Designing an antibody Fv against a barstar domain protein

The surface this binder comes to cover is a short, acidic stretch of helix and its flanking loops, which mix polar side chains with proline, tryptophan and isoleucine. It belongs to a barstar (barnase inhibitor) domain-containing protein.

Target: MSASDPLRTLGEHASVTHMKVIRLDASGWRSPEDFYSALLPQLEAPDWHGRNLNALEESLRDGDINKVEPPFKVVVKDAPSEMGDFLSEVAAVFNDVRDATRAEISFEAI

Starting binder: VH: QVQLQQSGPELEKPGASVKISCKASGYGASDAIINWVKQSHGKSLEWIGLIDLGNGSTSYNQKFRGKATLTVDKSSSTAYMDLLSLTSEDSAVYFCARDSNALEMIGYWGSGTPVTVSS VL: DIELTQSPAIMSASPGEKVTMTCSASSSVKHLHWYQQKSGTSPKRWIYDASNLFSGVPGRFSGSGSGNSYSLTISSVEAEDDATYYCQQKEDSIFTFGSGTKVEIK

The predicted pose of the binder on its target:
């Protein structure tokens, strides 16, 4: 007797699971400061949260700092080309946190 | 993960000096801010000062100026504290502790270095 | 030059009792934090910005206050709460600890 594929059955169940998506419009951004101003309120970070990558990595790693907890995805849309290097560093921070903690977070710039 | 490794217990005579260490590891260790905190037996916590491992900048509690000197070895992300002209009042556990960049508080503590000054 | 004064310095409580301790600042502070320290150990992060519990802190703990007056409450103490509790603030790269409240469980 062949059992039904448990993964296919669970996959249909899992397809109704929601992930929070944080969408940021970067079309007017001029500096990393604009990124933090857009993202940190969406994470419900402390008002005095540091505005640098070390602080962001800390608060993404430490689930007790920001009130919005995984799973979530950050999507940055229409960033100016001069923001590309910085956004690559942000993506690296998200990857490092995910790899170190298994937190279900991701970052995309489109 | 953030970790702080402190040097082991010290037993010293009055008038001597001692140097204790605190090695930071984990994300951001090379530019961490390291605080030093004294706790005498049965007493409260006293903040001694801090050092920025990235640039060597320091800030001191006035009470400890002339008693404590904070230095850094940037290549190893290690903070040092020298305690000078030891007396029995310097007998304590000395903690190093790393700031939380996100919360502006002492976030991560070392296990402490006991220093005993005997006559 | 902010001073933090904690009261009481020492208190005794029986399991199940509600306890409240205070931290008073000599002037208004921006962000007031709490640490728990058990005998022979390093302090642990306990509460940040007056009222936010760190992971692993039991729900019977709560914090409140603003400006220059803050409190930490344990709604129903347990034996494991036997510890000293310190408040702390930072201003201009200067850290200040409160004097501590030692809680002894009978």
């Amino acid at each position: 007797m062949s059992a039904s594929d448990p993964l296919r059955t669970l996959g249909e169940h899992a397809s109704v699971t929601h992930m929070k998506v944080i969408r940021l419009d970067a079309s007017g951004w001029r500096s990393p400061e604009d990124f933090y101003s857009a993202l940190l309120p969406q994470l419900e970070a402390p008002d005095w949260h540091g505005r640098n990558l070390n602080a962001l990595e800390e608060s993404l790693r430490d689930g007790d700092i920001n009130k919005v907890e995984p799973p979530f995805k950050v999507v940055v849309k229409d960033a100016p080309s001069e923001m590309g290097d910085f956004l690559s560093e942000v993506a690296a921070v998200f990857n490092d946190v995910r790899d170190a903690t298994r937190a279900e977070i991701s970052f995309e710039a489109i | 993960q953030v970790q702080l490794q402190q040097s082991g217990p010290e037993l010293e005579k009055p008038g001597a000096s001692v140097k204790i260490s605190c090695k930071a590891s984990g994300y951001g260790a090379s530019d961490a801010i390291i605080n030093w905190v004294k706790q005498s037996h049965g007493k409260s916590l006293e903040w001694i000062g801090l050092i920025d491992l990235g640039n060597g900048s320091t800030s001191y509690n006035q009470k400890f100026r002339g008693k404590a000197t904070l230095t850094v070895d940037k290549s190893s992300s290690t903070a040092y504290m020298d305690l000078l002209s030891l007396t029995s009042e310097d007998s304590a556990v000395y903690f190093c502790a790393r700031d939380s960049n996100a919360l502006e508080m002492i976030g991560y503590w070392g296990s402490g270095t006991p220093v005993t000054v005997s006559s | 030059d902010i001073e933090l004064t904690q009261s009481p310095a020492i208190m005794s409580a029986s399991p199940g009792e509600k306890v409240t301790m205070t931290c008073s600042a000599s002037s208004s502070v921006k962000h007031l934090h709490w640490y728990q320290q058990k005998s022979g150990t390093s302090p642990k992060r306990w509460i940040y910005d007056a009222s936010n519990l760190f992971s692993g802190v039991p729900g019977r703990f709560s914090g409140s206050g603003s400006g220059n007056s803050y409190s930490l409450t344990i709604s129903s103490v347990e034996a494991e709460d036997d510890a000293t509790y310190y408040c702390q603030q930072k201003e201009d790269s200067i850290f200040t600890f409160g004097s501590g409240t030692k809680v002894e469980i009978k």

Every structure and binding effect here is computed, and none is measured. Numbering runs sequentially along each chain, without an antibody numbering scheme, and binder residues are marked VH or VL. Each design is built on and compared with the parent, the best binder so far. The first parent is the starting binder, which has no reliably predicted position on the target.

Should VH Y27->S/VH Y108->T/VL F54->H bind worse than the parent?

Result: Yes, it is predicted to bind worse. Aromatic residues in CDR-H1, CDR-H3 and CDR-L2 become smaller, polar ones. Neither binder can be placed with confidence, so no contact explains the loss.

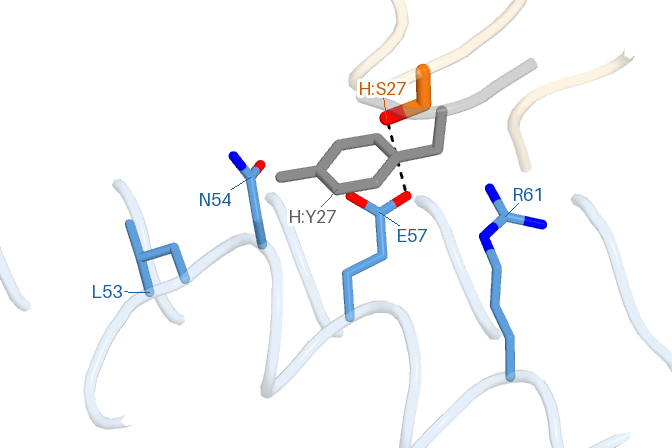
VH Y27->S near target L53, N54, E57 and R61, with the old side chain gray, the new one orange and target residues blue. The close-ups each come from a single predicted structure, whose polar contacts are dashed; the description keeps to bonds found in a majority of the models.

What does VH Y108->M/VL F54->Y do to binding?

Result: It impairs predicted binding. CDR-H3 trades a ring for a flexible thioether and CDR-L2 gains a hydroxyl. The placement stays uncertain, and the two effects cannot be separated.

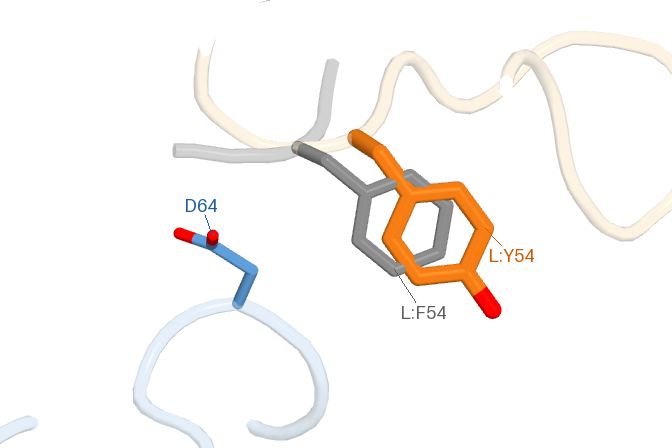
VL F54->Y near target D64.

After VH Y27->L/VL F54->S, does the binder hold the target more or less avidly?

Result: Less avidly, by prediction. Two rings give way to a branched hydrocarbon and a small alcohol, again without a dependable complex to interpret.

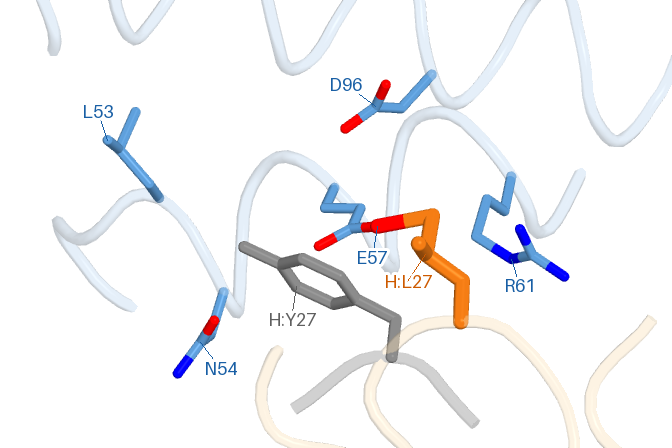
VH Y27->L near target L53, N54, E57, R61 and D96.

Does VH S100->K/VH A102->Y/VH E104->N reduce affinity?

Result: Yes, expected affinity falls. CDR-H3 becomes bulkier and more positive. That might seem to suit an acidic target, but no clear binding mode emerges.

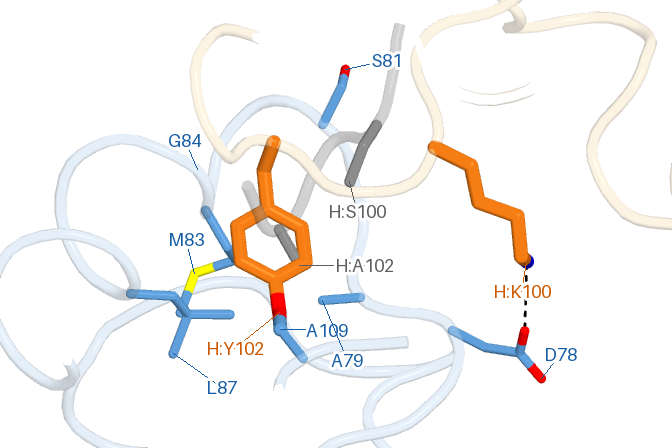
VH S100->K/VH A102->Y near target D78, S81, M83 and L87, with the old binder laid onto the new pose.

Does VH S100->D/VH E104->W/VL F54->Y help or hurt?

Result: It hurts predicted binding. A negative charge moves along CDR-H3, a large indole takes its former place, and CDR-L2 gains a hydroxyl. The structure is too uncertain to supply a reason.

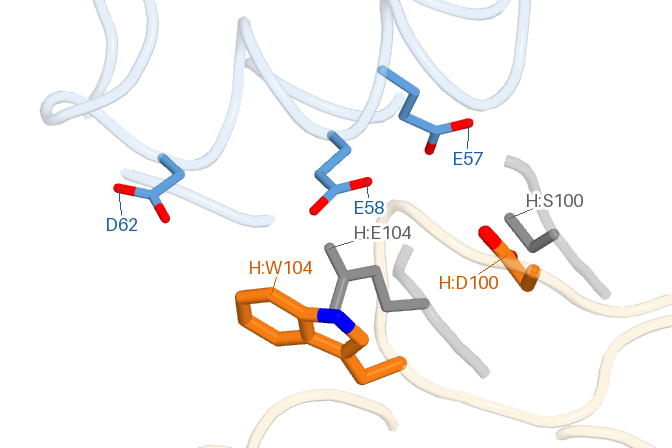
VH S100->D/VH E104->W near target E57, E58 and D62, with the old binder laid onto the new pose.

Would VH Y108->N make a stronger or a weaker candidate?

Result: Weaker, the prediction suggests. A short amide replaces the CDR-H3 tyrosine, with no trustworthy contacts before or after. The starting binder remains the parent.

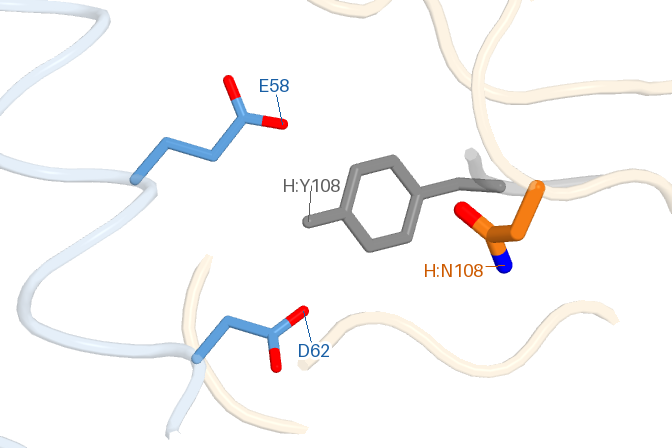
VH Y108->N near target E58 and D62.

Should VH Y27->V/VH N101->F/VH E104->M bind worse than the parent?

Result: No, it is predicted to bind far better, and it becomes the parent. The binder now has a defined site. In CDR-H1, VH V27 rests against target E57. In CDR-H3, VH F101 lies over target N54 and A55 on the helix while its backbone hydrogen-bonds to target E58, and VH M104 meets target W48.

Hydrophobic side chains plausibly cover these surfaces better than asparagine and glutamate, and losing a negative charge may ease the approach to an acidic patch. The three substitutions arrive together, so none can take the credit alone.

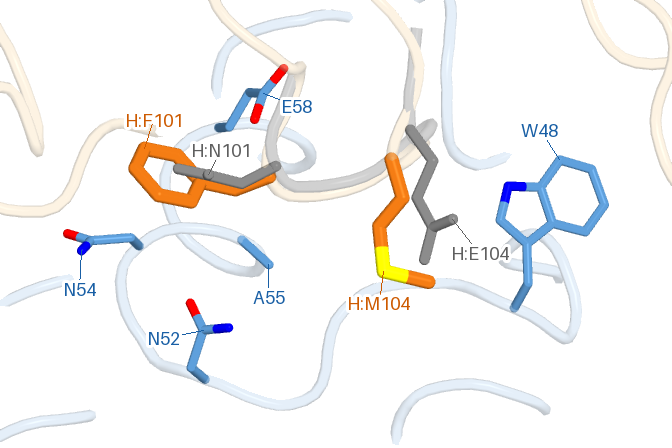
VH N101->F/VH E104->M near target W48, N52, N54, A55 and E58.

How does VH D31->S affect binding?

Result: It greatly impairs predicted binding. In the parent, this CDR-H1 aspartate hydrogen-bonds to target N54. With serine, the binder no longer has a settled position. Serine can form hydrogen bonds too, but it is shorter and uncharged, and probably cannot reproduce this one.

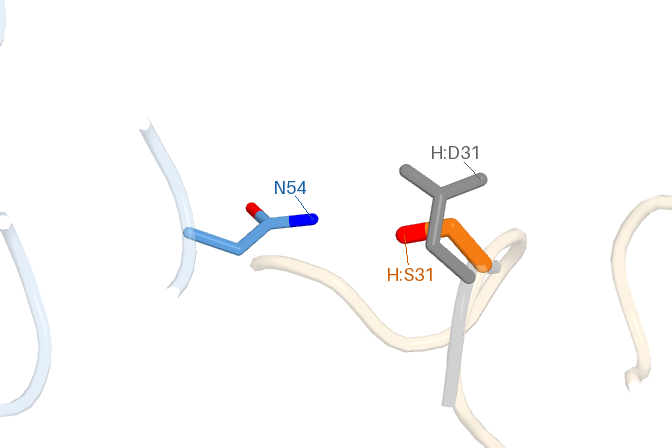
VH D31->S near target N54, with the variant laid onto the parent's pose.

After VH F101->L/VL D49->H/VL N52->Y, is binding more or less avid?

Result: Much less avid, as modelled. In the parent, VH F101 covers target N54 and A55, while in CDR-L2, VL D49 lies against target W48 and VL N52 only grazes target K67. The variant cannot be placed reliably. Losing the flat phenyl ring or disturbing the tryptophan's surroundings could be responsible, but this design cannot tell which.

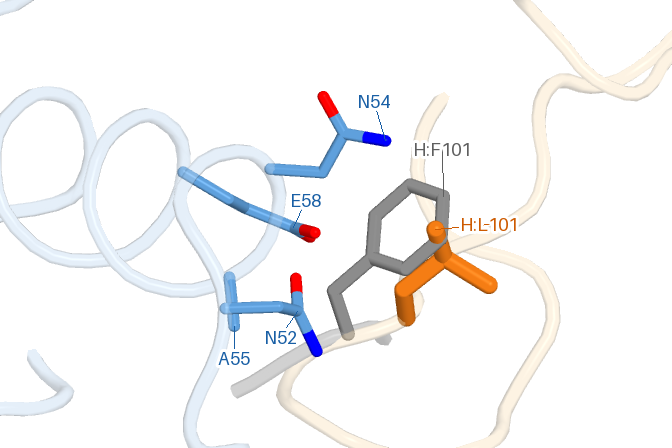
VH F101->L near target N52, N54, A55 and E58.

Does VH A102->N/VL H31->L lower affinity?

Result: Yes, predicted affinity drops sharply. VH A102 nestles among target H49, A55 and I65, and its backbone hydrogen-bonds to target E58 and the backbone of target G50. VL H31, in CDR-L1, leans on target W48. After the substitutions, the binding mode is unclear. Asparagine may crowd the alanine's niche, though the lost histidine could also matter.

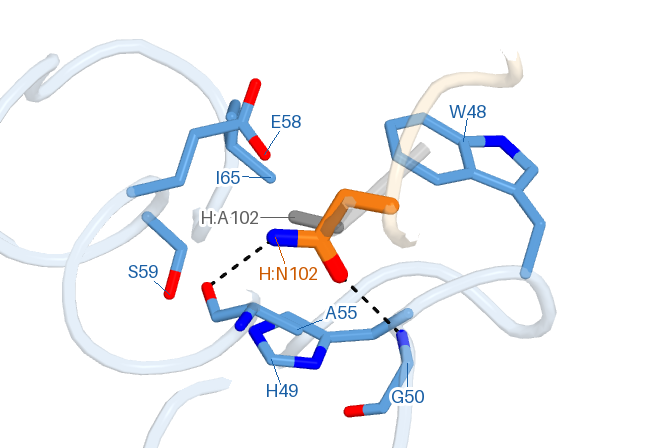
VH A102->N near target H49, G50, A55, E58 and I65.

Does VH Y108->H help or hurt?

Result: It hurts predicted binding badly. The tyrosine both presses against target E58 and hydrogen-bonds to it, whereas the histidine variant has no dependable placement. Histidine keeps an aromatic ring but probably lacks the reach of the tyrosine hydroxyl.

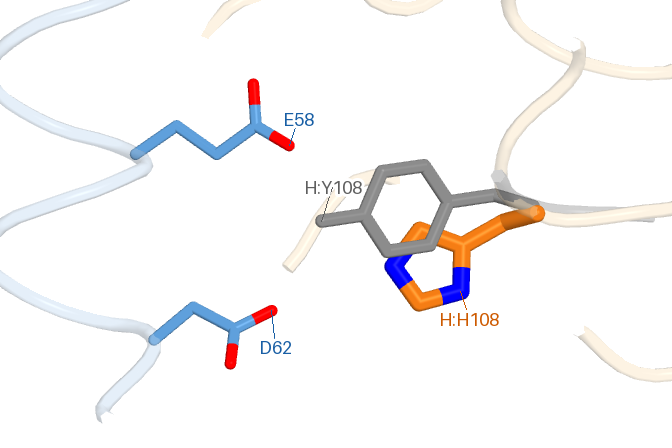
VH Y108->H near target E58 and D62, with the variant laid onto the parent's pose.

Would VH V27->K/VL Y48->W be a stronger or a weaker candidate?

Result: Stronger, by prediction, and both substitutions pass into the new parent. VH K27 keeps the valine's contact with target E57 and adds salt bridges to target E57 and D96. Lysine suits this spot, offering a hydrocarbon stem for packing and a positive tip for the acids.

In the framework, VL Y48 touches target D64 and hydrogen-bonds to the backbone of target D64 and I65. The broader VL W48 instead lies against target P46, W48 and I65, a largely nonpolar cluster. Nearby, VH F101 gains contact with target E58 and VH L103 with target W48, while VH A102 loses target I65. Either substitution, or both, may drive the improvement.

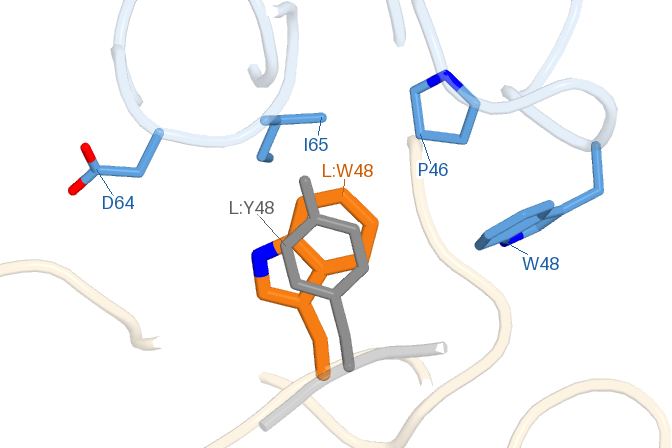
VL Y48->W near target P46, W48, D64 and I65.

Should VL H31->F bind worse than the parent?

Result: Yes, it is expected to bind far worse. The histidine sits against target W48, and with phenylalanine the whole complex becomes uncertain. An aromatic ring alone seems insufficient, so the smaller size or polar nitrogens of histidine may matter.

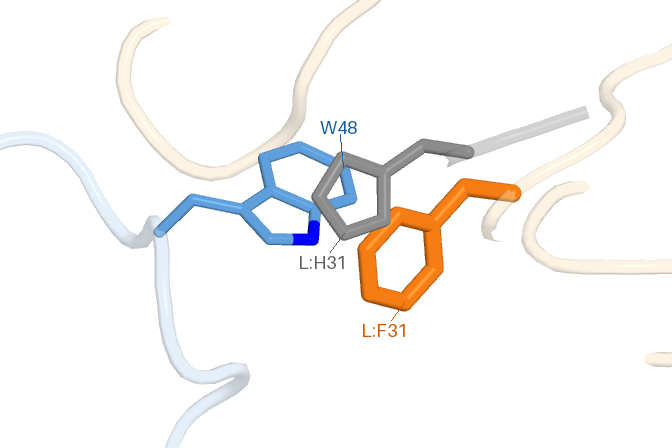
VL H31->F near target W48.

What does VL K90->E do to binding?

Result: It enhances predicted binding, and this design becomes the parent. Neither lysine nor glutamate at this CDR-L3 position makes lasting contact with the target. Elsewhere, VH L103 exchanges its packing against target W48 for a backbone hydrogen bond to it. The charge reversal may act indirectly through the neighboring loops, but the contacts do not establish how.

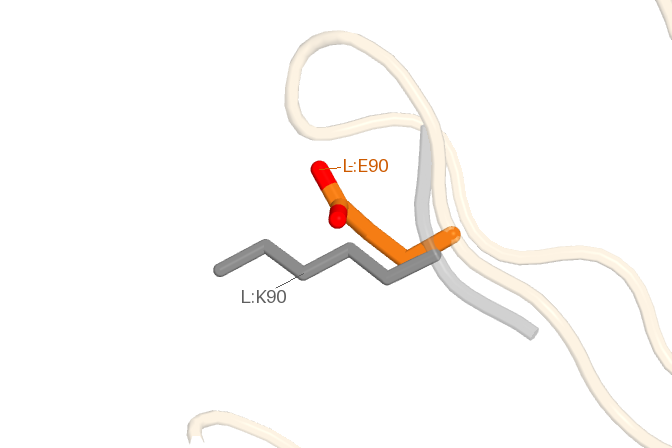
VL K90->E, with no target residue close enough to be drawn.

After VL H31->Y, does the binder hold the target more or less avidly?

Result: Far less avidly, according to the prediction. Tyrosine still meets target W48 as histidine does, but the backbone hydrogen bond between VH L103 and that residue disappears. Both larger rings tried at VL position 31 fare poorly, which suggests a fit particular to histidine.

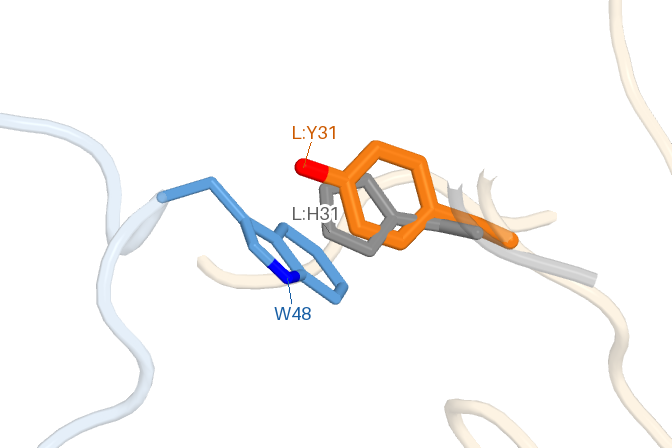
VL H31->Y near target W48.

Does VH D31->Y/VH M104->G reduce affinity?

Result: Yes, computed affinity falls steeply. VH Y31 gives up the aspartate's hydrogen bond to target N54, instead touching target L53 and V93 and hydrogen-bonding to target D96. VH M104 only brushes target W48 and G50 in the parent, and glycine makes no persistent contact.

The binder shifts, bringing VH R98 onto target N54 and VH F101 onto target W48, while VH K27 loses its packing and its salt bridges. The new contacts apparently fail to repay those losses, though neither substitution is tested alone.

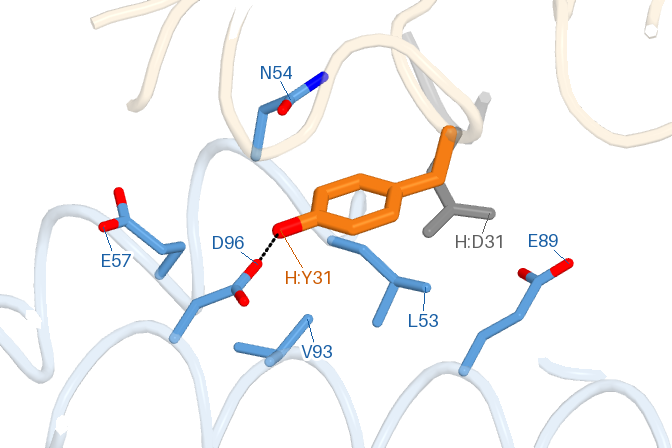
VH D31->Y near target L53, N54, E57, V93 and D96, with the old binder laid onto the new pose.

Does VH G28->P/VH A102->E help or hurt?

Result: It hurts predicted binding severely. In the parent, VH G28 just skims target N54, and VH A102 fits against target H49 and A55 with its backbone bonded to target G50 and E58. The variant has no clear position. Glutamate would put bulk and negative charge beside target E58, and proline may distort CDR-H1, so either could be at fault.

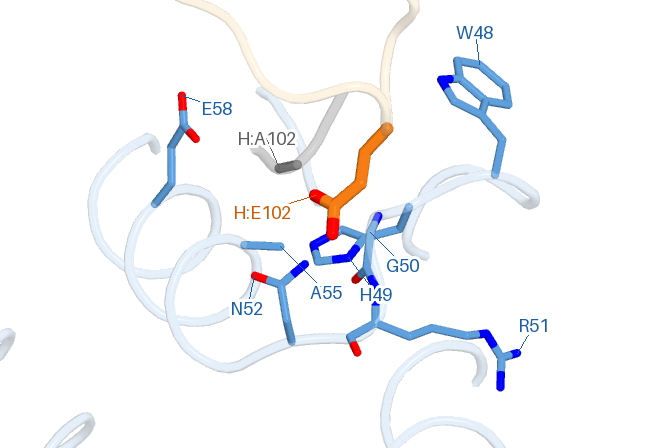
VH A102->E near target H49, G50, A55 and E58, with the variant laid onto the parent's pose.

The best design overall is the parent established by VL K90->E. Relative to the start it carries VH Y27->K/VH N101->F/VH E104->M/VL Y48->W/VL K90->E, and it is predicted to bind far better, with a confidently modelled interface.

Final binder: VH: QVQLQQSGPELEKPGASVKISCKASGKGASDAIINWVKQSHGKSLEWIGLIDLGNGSTSYNQKFRGKATLTVDKSSSTAYMDLLSLTSEDSAVYFCARDSFALMMIGYWGSGTPVTVSS VL: DIELTQSPAIMSASPGEKVTMTCSASSSVKHLHWYQQKSGTSPKRWIWDASNLFSGVPGRFSGSGSGNSYSLTISSVEAEDDATYYCQQEEDSIFTFGSGTKVEIK

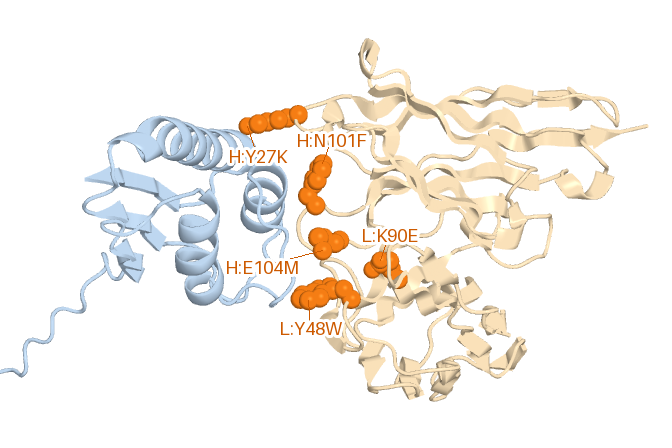
The whole final complex, with the target pale blue, the binder pale orange and side chains that differ from the start as orange spheres.

Along the target's helix, the predictions favor a close-fitting CDR-H3 with polar partners around it. VH F101 supplies a flat hydrophobic face, and the small VH A102 lets the backbone approach target G50 and E58. VH S100 hydrogen-bonds to target E58, VH Y108 reaches target E58 and D62, and VH D31 accepts a hydrogen bond from target N54. Long, positive side chains suit the surrounding acids, with VH K27 paired to target E57 and D96, and VL R45 to target D62.

On the target's loops, they favor a broad aromatic at VL position 48 against target P46, W48 and I65, with VH L103 also covering target I65 and with VL H31 and VL D49 flanking target W48. Glutamate is preferred to lysine at VL position 90 despite making no steady contact. The predictions argue against larger rings at VL position 31 and against shortening VH D31 or VH Y108. With less certainty, because those substitutions come in combinations, they also discourage replacing VH F101 or enlarging VH A102.